# Reshaping a nanobody against human sialoadhesin

The surface this nanobody covers, on an Ig-like C2-type domain of human sialoadhesin, is a patch of beta strands and their neighbouring loops. Much of it is hydrophobic, with several leucines, a proline and a valine. Among them lie polar side chains and backbone groups available for hydrogen bonding.

Target sequence: PKLSALLDMGQGHMALFICTVDSRPLALLALFHGEHLLATSLGPQVPSHGRFQAKAEANSLKLEVRELGLGDSGSYRCEATNVLGSSNTSLFFQVR

Starting nanobody: EVQLVESGGRLVRTGGSLRLSCAASGLISDKDVSSWFRQAPGKEREVVADINSVTGSTWHADFVKGRFTISRDNAKNTVYLQMNSLKPEDTAVYYCARLGRDGNRFYGHWGQGTQVTVSS

The predicted pose of the binder on its target:
């Protein structure tokens, strides 16, 4: 999978994480911050509160994180899994 | 424990139709991605169709496009493959697979397969 992040400092300090994959059979995507699962392709997961908003499409998972704080810094990981196997990618995201 | 049981495979004539079923036993989430695979003797297993139970999105391989349709009955937690206009080339063991979530991980489950034979 490919993971990227977009930062918008003018809109209440928001980040948009985007994970995409090209897979057949169809893969499911999961987005983590450290050990914490934030979102999956099967719908919203354990958000800590309403500042997380996720949208899944056939080959992508997008996660908007609003009201960024220093605790949102760290390693973000996208894991792609299908019935044949899995792979992942990570990036380090820094809130300033 | 989750077990997947395929059914509906049998001998049919060219041009005929079959509906395959994949039922789950045990406790399994109704939120998954389900797939049908097939494997003919001497050939590699190939993906036939997918369905995402949450979004409703489907995909069908080009070699079955317009002839096969994947569907899901969420109330029965059962995935179907409607097979129309069958050809001898469709002869294979058909497997269902479901990819669901268990905690922080996704897990796949496979059935044992059902034989479809298409006579000329």
């Amino acid at each position: 999978p490919k993971l990227s992040a977009l930062l918008d400092m003018g809109q209440g300090h928001m980040a948009l994480f985007i994970c995409t994959v090209d897979s057949r059979p169809l893969a499911l995507l999961a987005l983590f911050h450290g050990e914490h699962l934030l979102a999956t392709s099967l719908g919203p997961q354990v958000p800590s509160h309403g500042r997380f908003q996720a949208k899944a499409e056939a080959n992508s998972l997008k996660l908007e994180v609003r009201e960024l704080g220093l605790g949102d810094s760290g390693s973000y990981r996208c894991e792609a899994t299908n019935v044949l196997g899995s792979s992942n990618t990570s990036l380090f995201f820094q809130v300033r | 424990e989750v077990q997947l049981v395929e059914s509906g495979g049998r001998l049919v004539r060219t041009g005929g139709s079959l509906r395959l079923s994949c039922a789950a036993s045990g406790l399994i989430s109704d939120k998954d991605v389900s797939s049908w695979f097939r494997q003919a003797p001497g050939k590699e297993r190939e993906v036939v169709a997918d369905i995402n139970s949450v979004t409703g999105s489907t995909w069908h391989a080009d070699f079955v496009k317009g002839r096969f349709t994947i569907s899901r009955d969420n109330a029965k937690n059962t995935v179907y493959l409607q097979m129309n206009s069958l050809k001898p080339e469709d002869t294979a063991v058909y497997y269902c697979a479901r990819l669901g979530r268990d905690g922080n991980r996704f897990y796949g489950h496979w059935g044992q397969g059902t034989q479809v034979t298409v006579s000329s």

All structures and binding effects here come from computation, not from measurement. Each variant is built on, and compared with, the best design so far, called the baseline. Numbering runs sequentially along each chain rather than following an antibody scheme, and residues belong to the nanobody unless marked as the target's.

## L99M

L99M, in CDR3, is predicted to be harmless. Leucine rests against target L28, T81 and N82, and methionine keeps these partners while also reaching target V83. Elsewhere, F106 loses target L42 and W110 loses target L84. Either hydrophobic side chain seems to fit, and the baseline keeps its leucine.

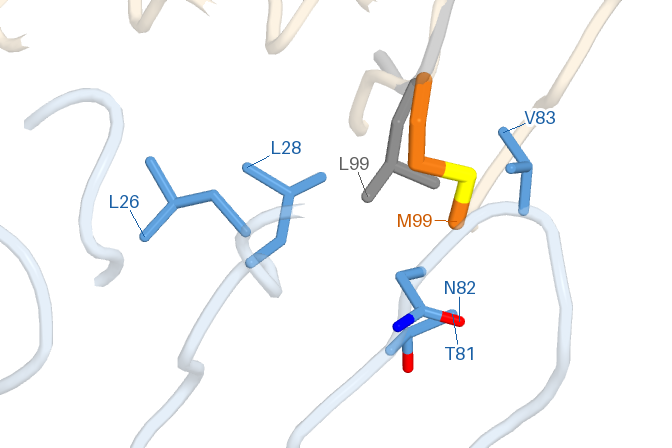
L99M, with the old side chain gray, the new one orange, and target L26, L28, T81, N82 and V83 blue. Each close-up shows one of several predicted models, with close polar atoms joined by dashes; a bond that most other predictions lack is treated as absent in the text.

## D50L

With D50L in CDR2, predicted binding is sharply reduced. Aspartate sits against target P25 and L26 and hydrogen bonds to the latter's backbone. The variant has no reliable modelled pose, but a leucine side chain cannot make that bond, a plausible cost even among hydrophobic neighbours.

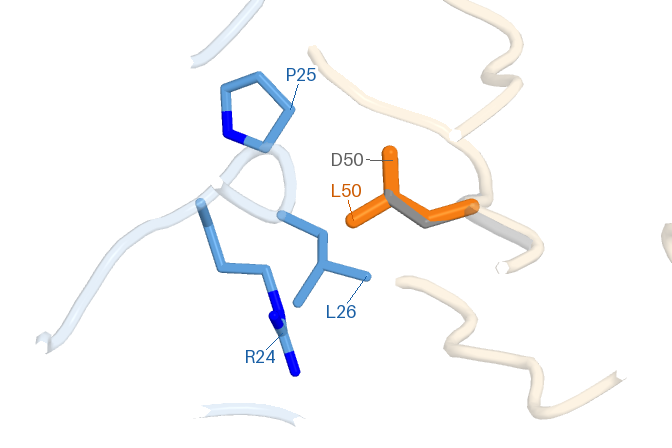
D50L laid onto the baseline pose, beside target R24, P25 and L26.

## A97W

The CDR3 mutation A97W underperforms in silico. Alanine's methyl group touches target V83, whereas the tryptophan variant cannot be placed with confidence. There may simply be no room for a large ring here.

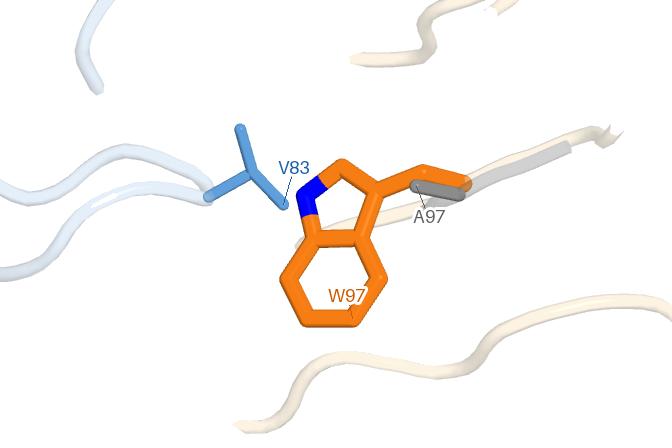
A97W beside target V83.

## D50Y, L99M and R101L

Together, D50Y, L99M and R101L are predicted to be harmful, and the binding geometry becomes uncertain. Tyrosine replaces the hydrogen-bonding aspartate, while leucine replaces a CDR3 arginine that only grazes target L37, T40, L42 and Q45. Since L99M is tolerated alone, suspicion falls on the other two, though their effects cannot be separated.

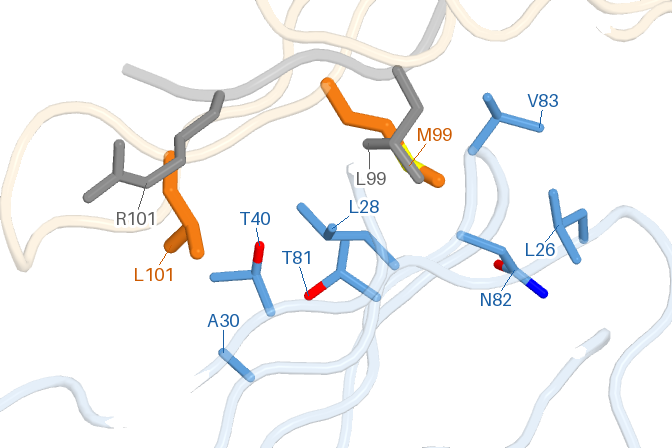
L99M and R101L with target residues including L28, T40, T81 and N82.

## F106V

Predicted binding is essentially unchanged by F106V in CDR3. The phenylalanine ring spans target L28, L29, A30, T40, L42 and T81, of which valine keeps only L28 and T81. V33 and L99 also lose target L28, and W110 loses target L84. A new salt bridge from R101 to target E79 may compensate. The mutation is not carried forward.

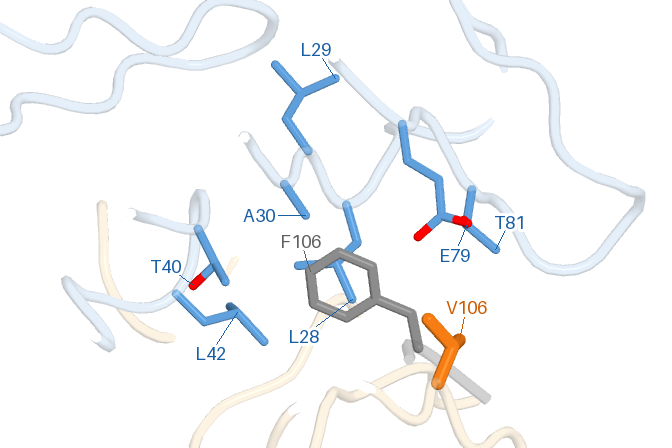
F106V with target residues including L28, T40, E79 and T81.

## L99P

L99P underperforms in silico. It removes the leucine lying against target L28, T81 and N82, and no dependable pose emerges. Unlike leucine or methionine, proline has little reach and constrains the backbone, so it may distort CDR3.

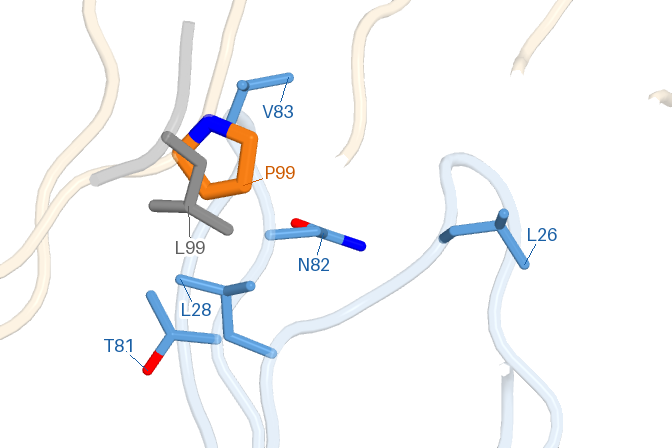
L99P near target L26, L28, T81, N82 and V83.

## F106M

F106M is predicted to be harmless. Like valine, methionine retains only target L28 and T81 from the ring's broad footprint, while V33 loses target L28 and W110 loses target L84. R101 again pairs with target E79, perhaps offsetting the lost packing. The baseline stays as it is.

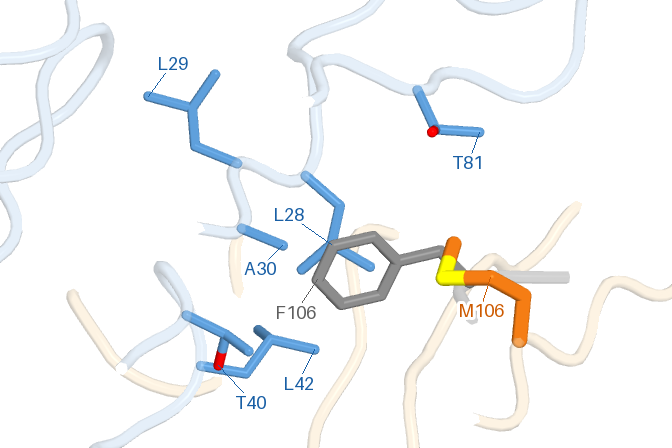
F106M among target L28, L29, A30, T40, L42 and T81.

## K31M

In CDR1, K31M leaves predicted binding about the same. Lysine merely brushes target L42, methionine finds no lasting partner, and F106 slips off target L29. Position 31 seems to contribute little in this baseline, and lysine stays.

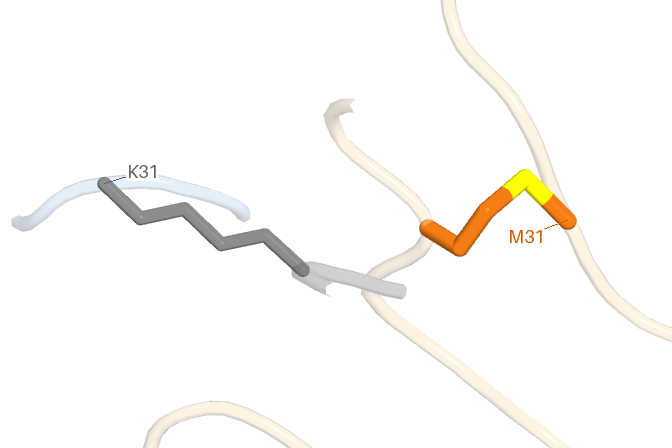
K31M, with the old binder laid onto the new pose and no target residue near enough to draw.

## A97L

A97L is predicted to be harmful. Alanine's contact with target V83 gives way to an uncertain pose. Leucine and tryptophan are both hydrophobic and both fare worse than alanine, which suggests that size is the constraint.

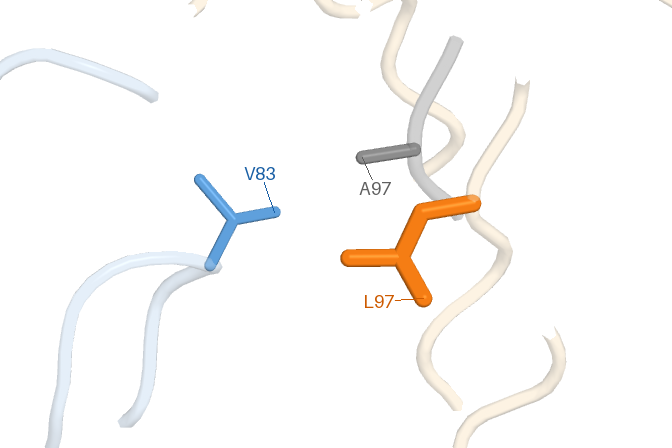
A97L next to target V83.

## N52Y

N52Y, in CDR2, outperforms the baseline in silico. Asparagine only skims target L26, L28, S41 and L42. Tyrosine settles against target L28, E57 and A58 and hydrogen bonds to the backbone of target S41. A large ring tipped with a hydroxyl seems well suited to filling this partly polar gap. The variant becomes the baseline.

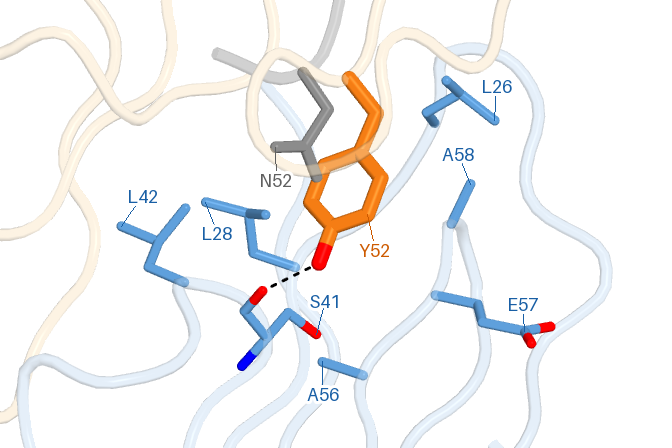
N52Y with target residues including L28, S41, E57 and A58.

## R101H, N104L and F106V

Combining R101H, N104L and F106V in CDR3 reduces predicted binding. Histidine meets target T40 more firmly than arginine does, but leucine gives up asparagine's contact with target L37, and valine holds only target L28 and T81. L99 also loses target T81, and W110 loses target L84. Thinner packing is a likely cause, though no single mutation can be blamed.

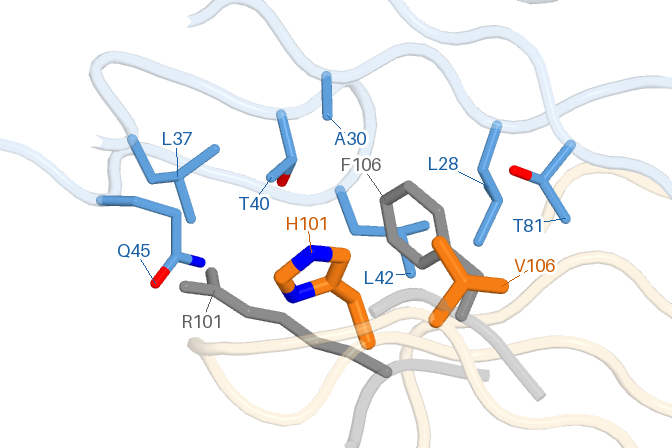
F106V and R101H with target residues including L28, L37, T40 and T81.

## S57T

The CDR2 mutation S57T is predicted to be helpful. Neither serine nor threonine makes a persistent contact with the target here, so the contacts do not explain the gain. T57 joins Y52 in the baseline.

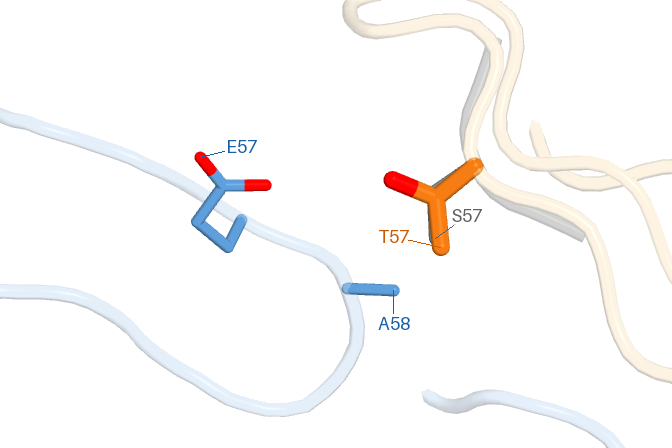
Nanobody S57T near target E57 and A58.

## V54A

V54A, also in CDR2, underperforms in silico. Valine lightly touches target S41 and L42, while alanine has no steady partner, and R101 loses the hydrogen bond it now makes to the backbone of target G43. Valine's bulk may help seat the nanobody against this target loop.

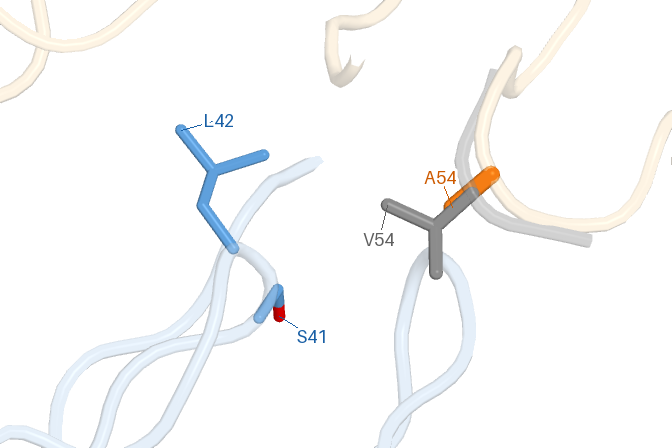
V54A beside target S41 and L42.

## F106V with Y52 and T57 in place

On the current baseline, F106V is predicted to be harmful. Phenylalanine covers target L28, L29, T40, L42 and T81, but valine reaches only the last. Y52 loses target L28, N104 loses target L37, and R101 loses its bond to target G43. New contacts of Y52, V54 and R101 with target S41, L42 and T40, respectively, apparently fall short of compensating.

The same mutation is neutral in the starting design, so its effect depends on context. This time, R101 gains no salt bridge to target E79.

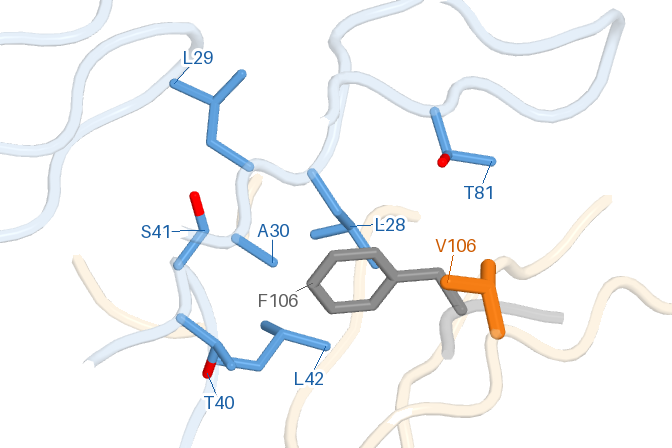
F106V with target residues including L28, T40, S41, L42 and T81.

## K31Y

Predicted binding is greatly reduced by K31Y. In this baseline lysine lies against target L42. Tyrosine makes no stable contact, and R101's bond to target G43 disappears. Lysine may matter more now than when methionine was tolerated, although these losses only partly explain so large a drop.

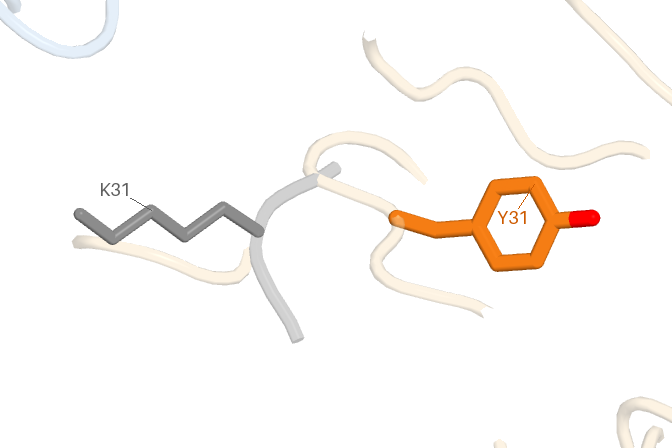
K31Y, with the old binder laid onto the new pose and no target residue close enough to show.

## D50S, G100A and N104T

With D50S, G100A and N104T, predicted binding is improved. Serine preserves aspartate's contacts with target P25 and L26, including the backbone hydrogen bond, and W59 gains target L26. In CDR3, A100 still just grazes target L42, and T104 keeps target L37. Making the same bond without a charge beside hydrophobic residues could help, but no variant isolates that change. All three mutations enter the baseline.

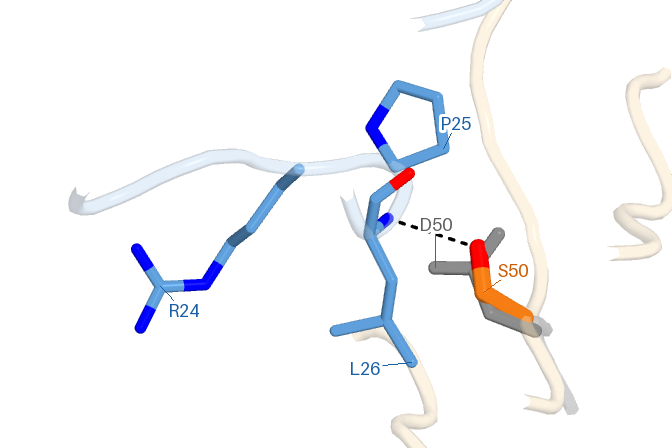
D50S beside target R24, P25 and L26.

## V33T, S50Q and F106Y

The variant carrying V33T, S50Q and F106Y underperforms badly in silico and has no trustworthy pose. Threonine puts a hydroxyl where CDR1's V33 meets target L26 and L28, glutamine lengthens the side chain that bonds to target L26, and tyrosine adds a hydroxyl to the ring covering target L28, L29 and L42. Buried polarity or crowding could be responsible, but each mutation's share is unknown.

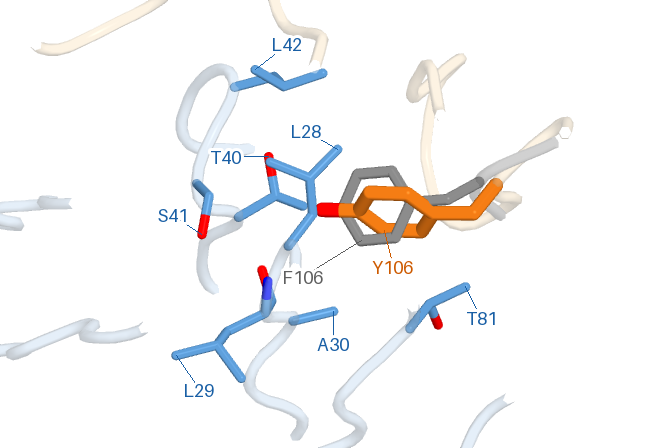
F106Y laid onto the baseline pose, with target residues including L28, L29, L42 and T81.

## S50E

S50E is predicted to be harmful. Glutamate keeps serine's contacts with target P25 and L26 and the backbone bond, but its surroundings shift. Framework V47 trades target P25 for R24, F37 loses target L84, and T57 loses target A58, while V54 gains target L42 and T104 gains target F32. The longer side chain may make its bond at the expense of the overall fit.

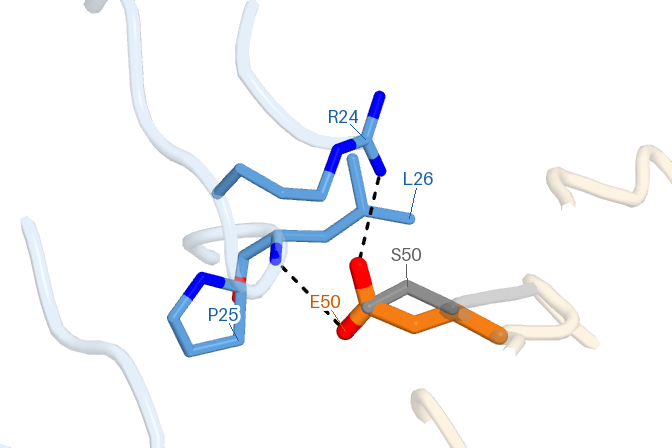
S50E next to target R24, P25 and L26.

## Y52R, V54T and R101N

Y52R, V54T and R101N together reduce predicted binding severely, leaving the pose unresolved. They remove the tyrosine bonded to target S41, make the valine near target L42 polar, and shorten the side chain bonded to target G43. All three face the same target loop and may jointly loosen the hold on it.

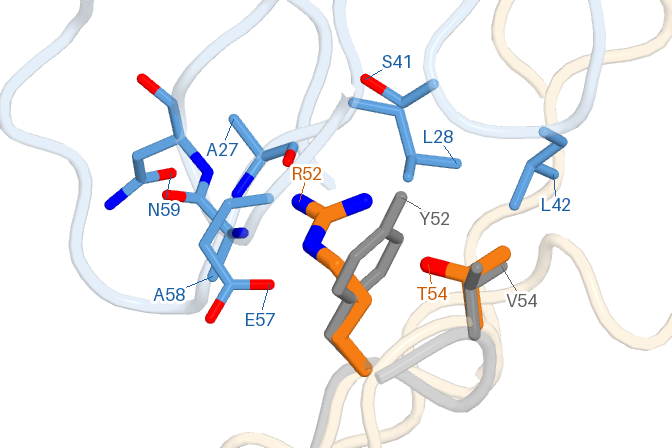
Y52R and V54T laid onto the baseline pose, with target residues including L28, S41, L42 and E57.

## The resulting design

The best design carries D50S, N52Y, S57T, G100A and N104T. It far outperforms the starting nanobody in silico, and its interface is predicted with moderate confidence.

Final sequence: EVQLVESGGRLVRTGGSLRLSCAASGLISDKDVSSWFRQAPGKEREVVASIYSVTGTTWHADFVKGRFTISRDNAKNTVYLQMNSLKPEDTAVYYCARLARDGTRFYGHWGQGTQVTVSS

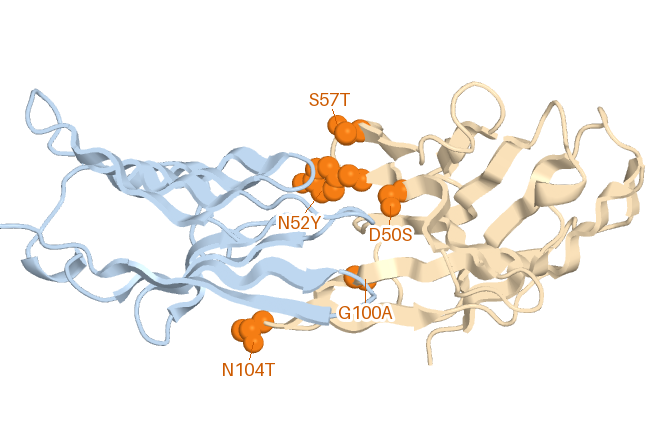
The final complex, with the target pale blue, the nanobody pale orange and side chains that differ from the start as orange spheres.

## What this target wants from a binder

The predictions favor a hydrophobic centre. V33, L99 and F106 gather around target L28, while framework F37, V47 and W110 cover target P25, V83 and L84. Position 97 does best as a small alanine, and position 99 accepts methionine but not proline. Phenylalanine at 106 is replaceable in the starting design but preferred to valine once Y52 and T57 are present.

Around that centre, they favor hydrogen bonds to the target's backbone: a short polar residue at 50 for target L26, tyrosine at 52 for target S41, and arginine at 101 for target G43, though R101 is never varied alone. Threonine is preferred at 57, for unclear reasons, and K31 and V54 appear worth keeping beside target L42.

The changes to avoid, by these predictions, are long or hydrophobic side chains at 50, bulk at 97, tyrosine at 31 and alanine at 54. A mutation that looks harmless on one baseline also needs checking again on the next.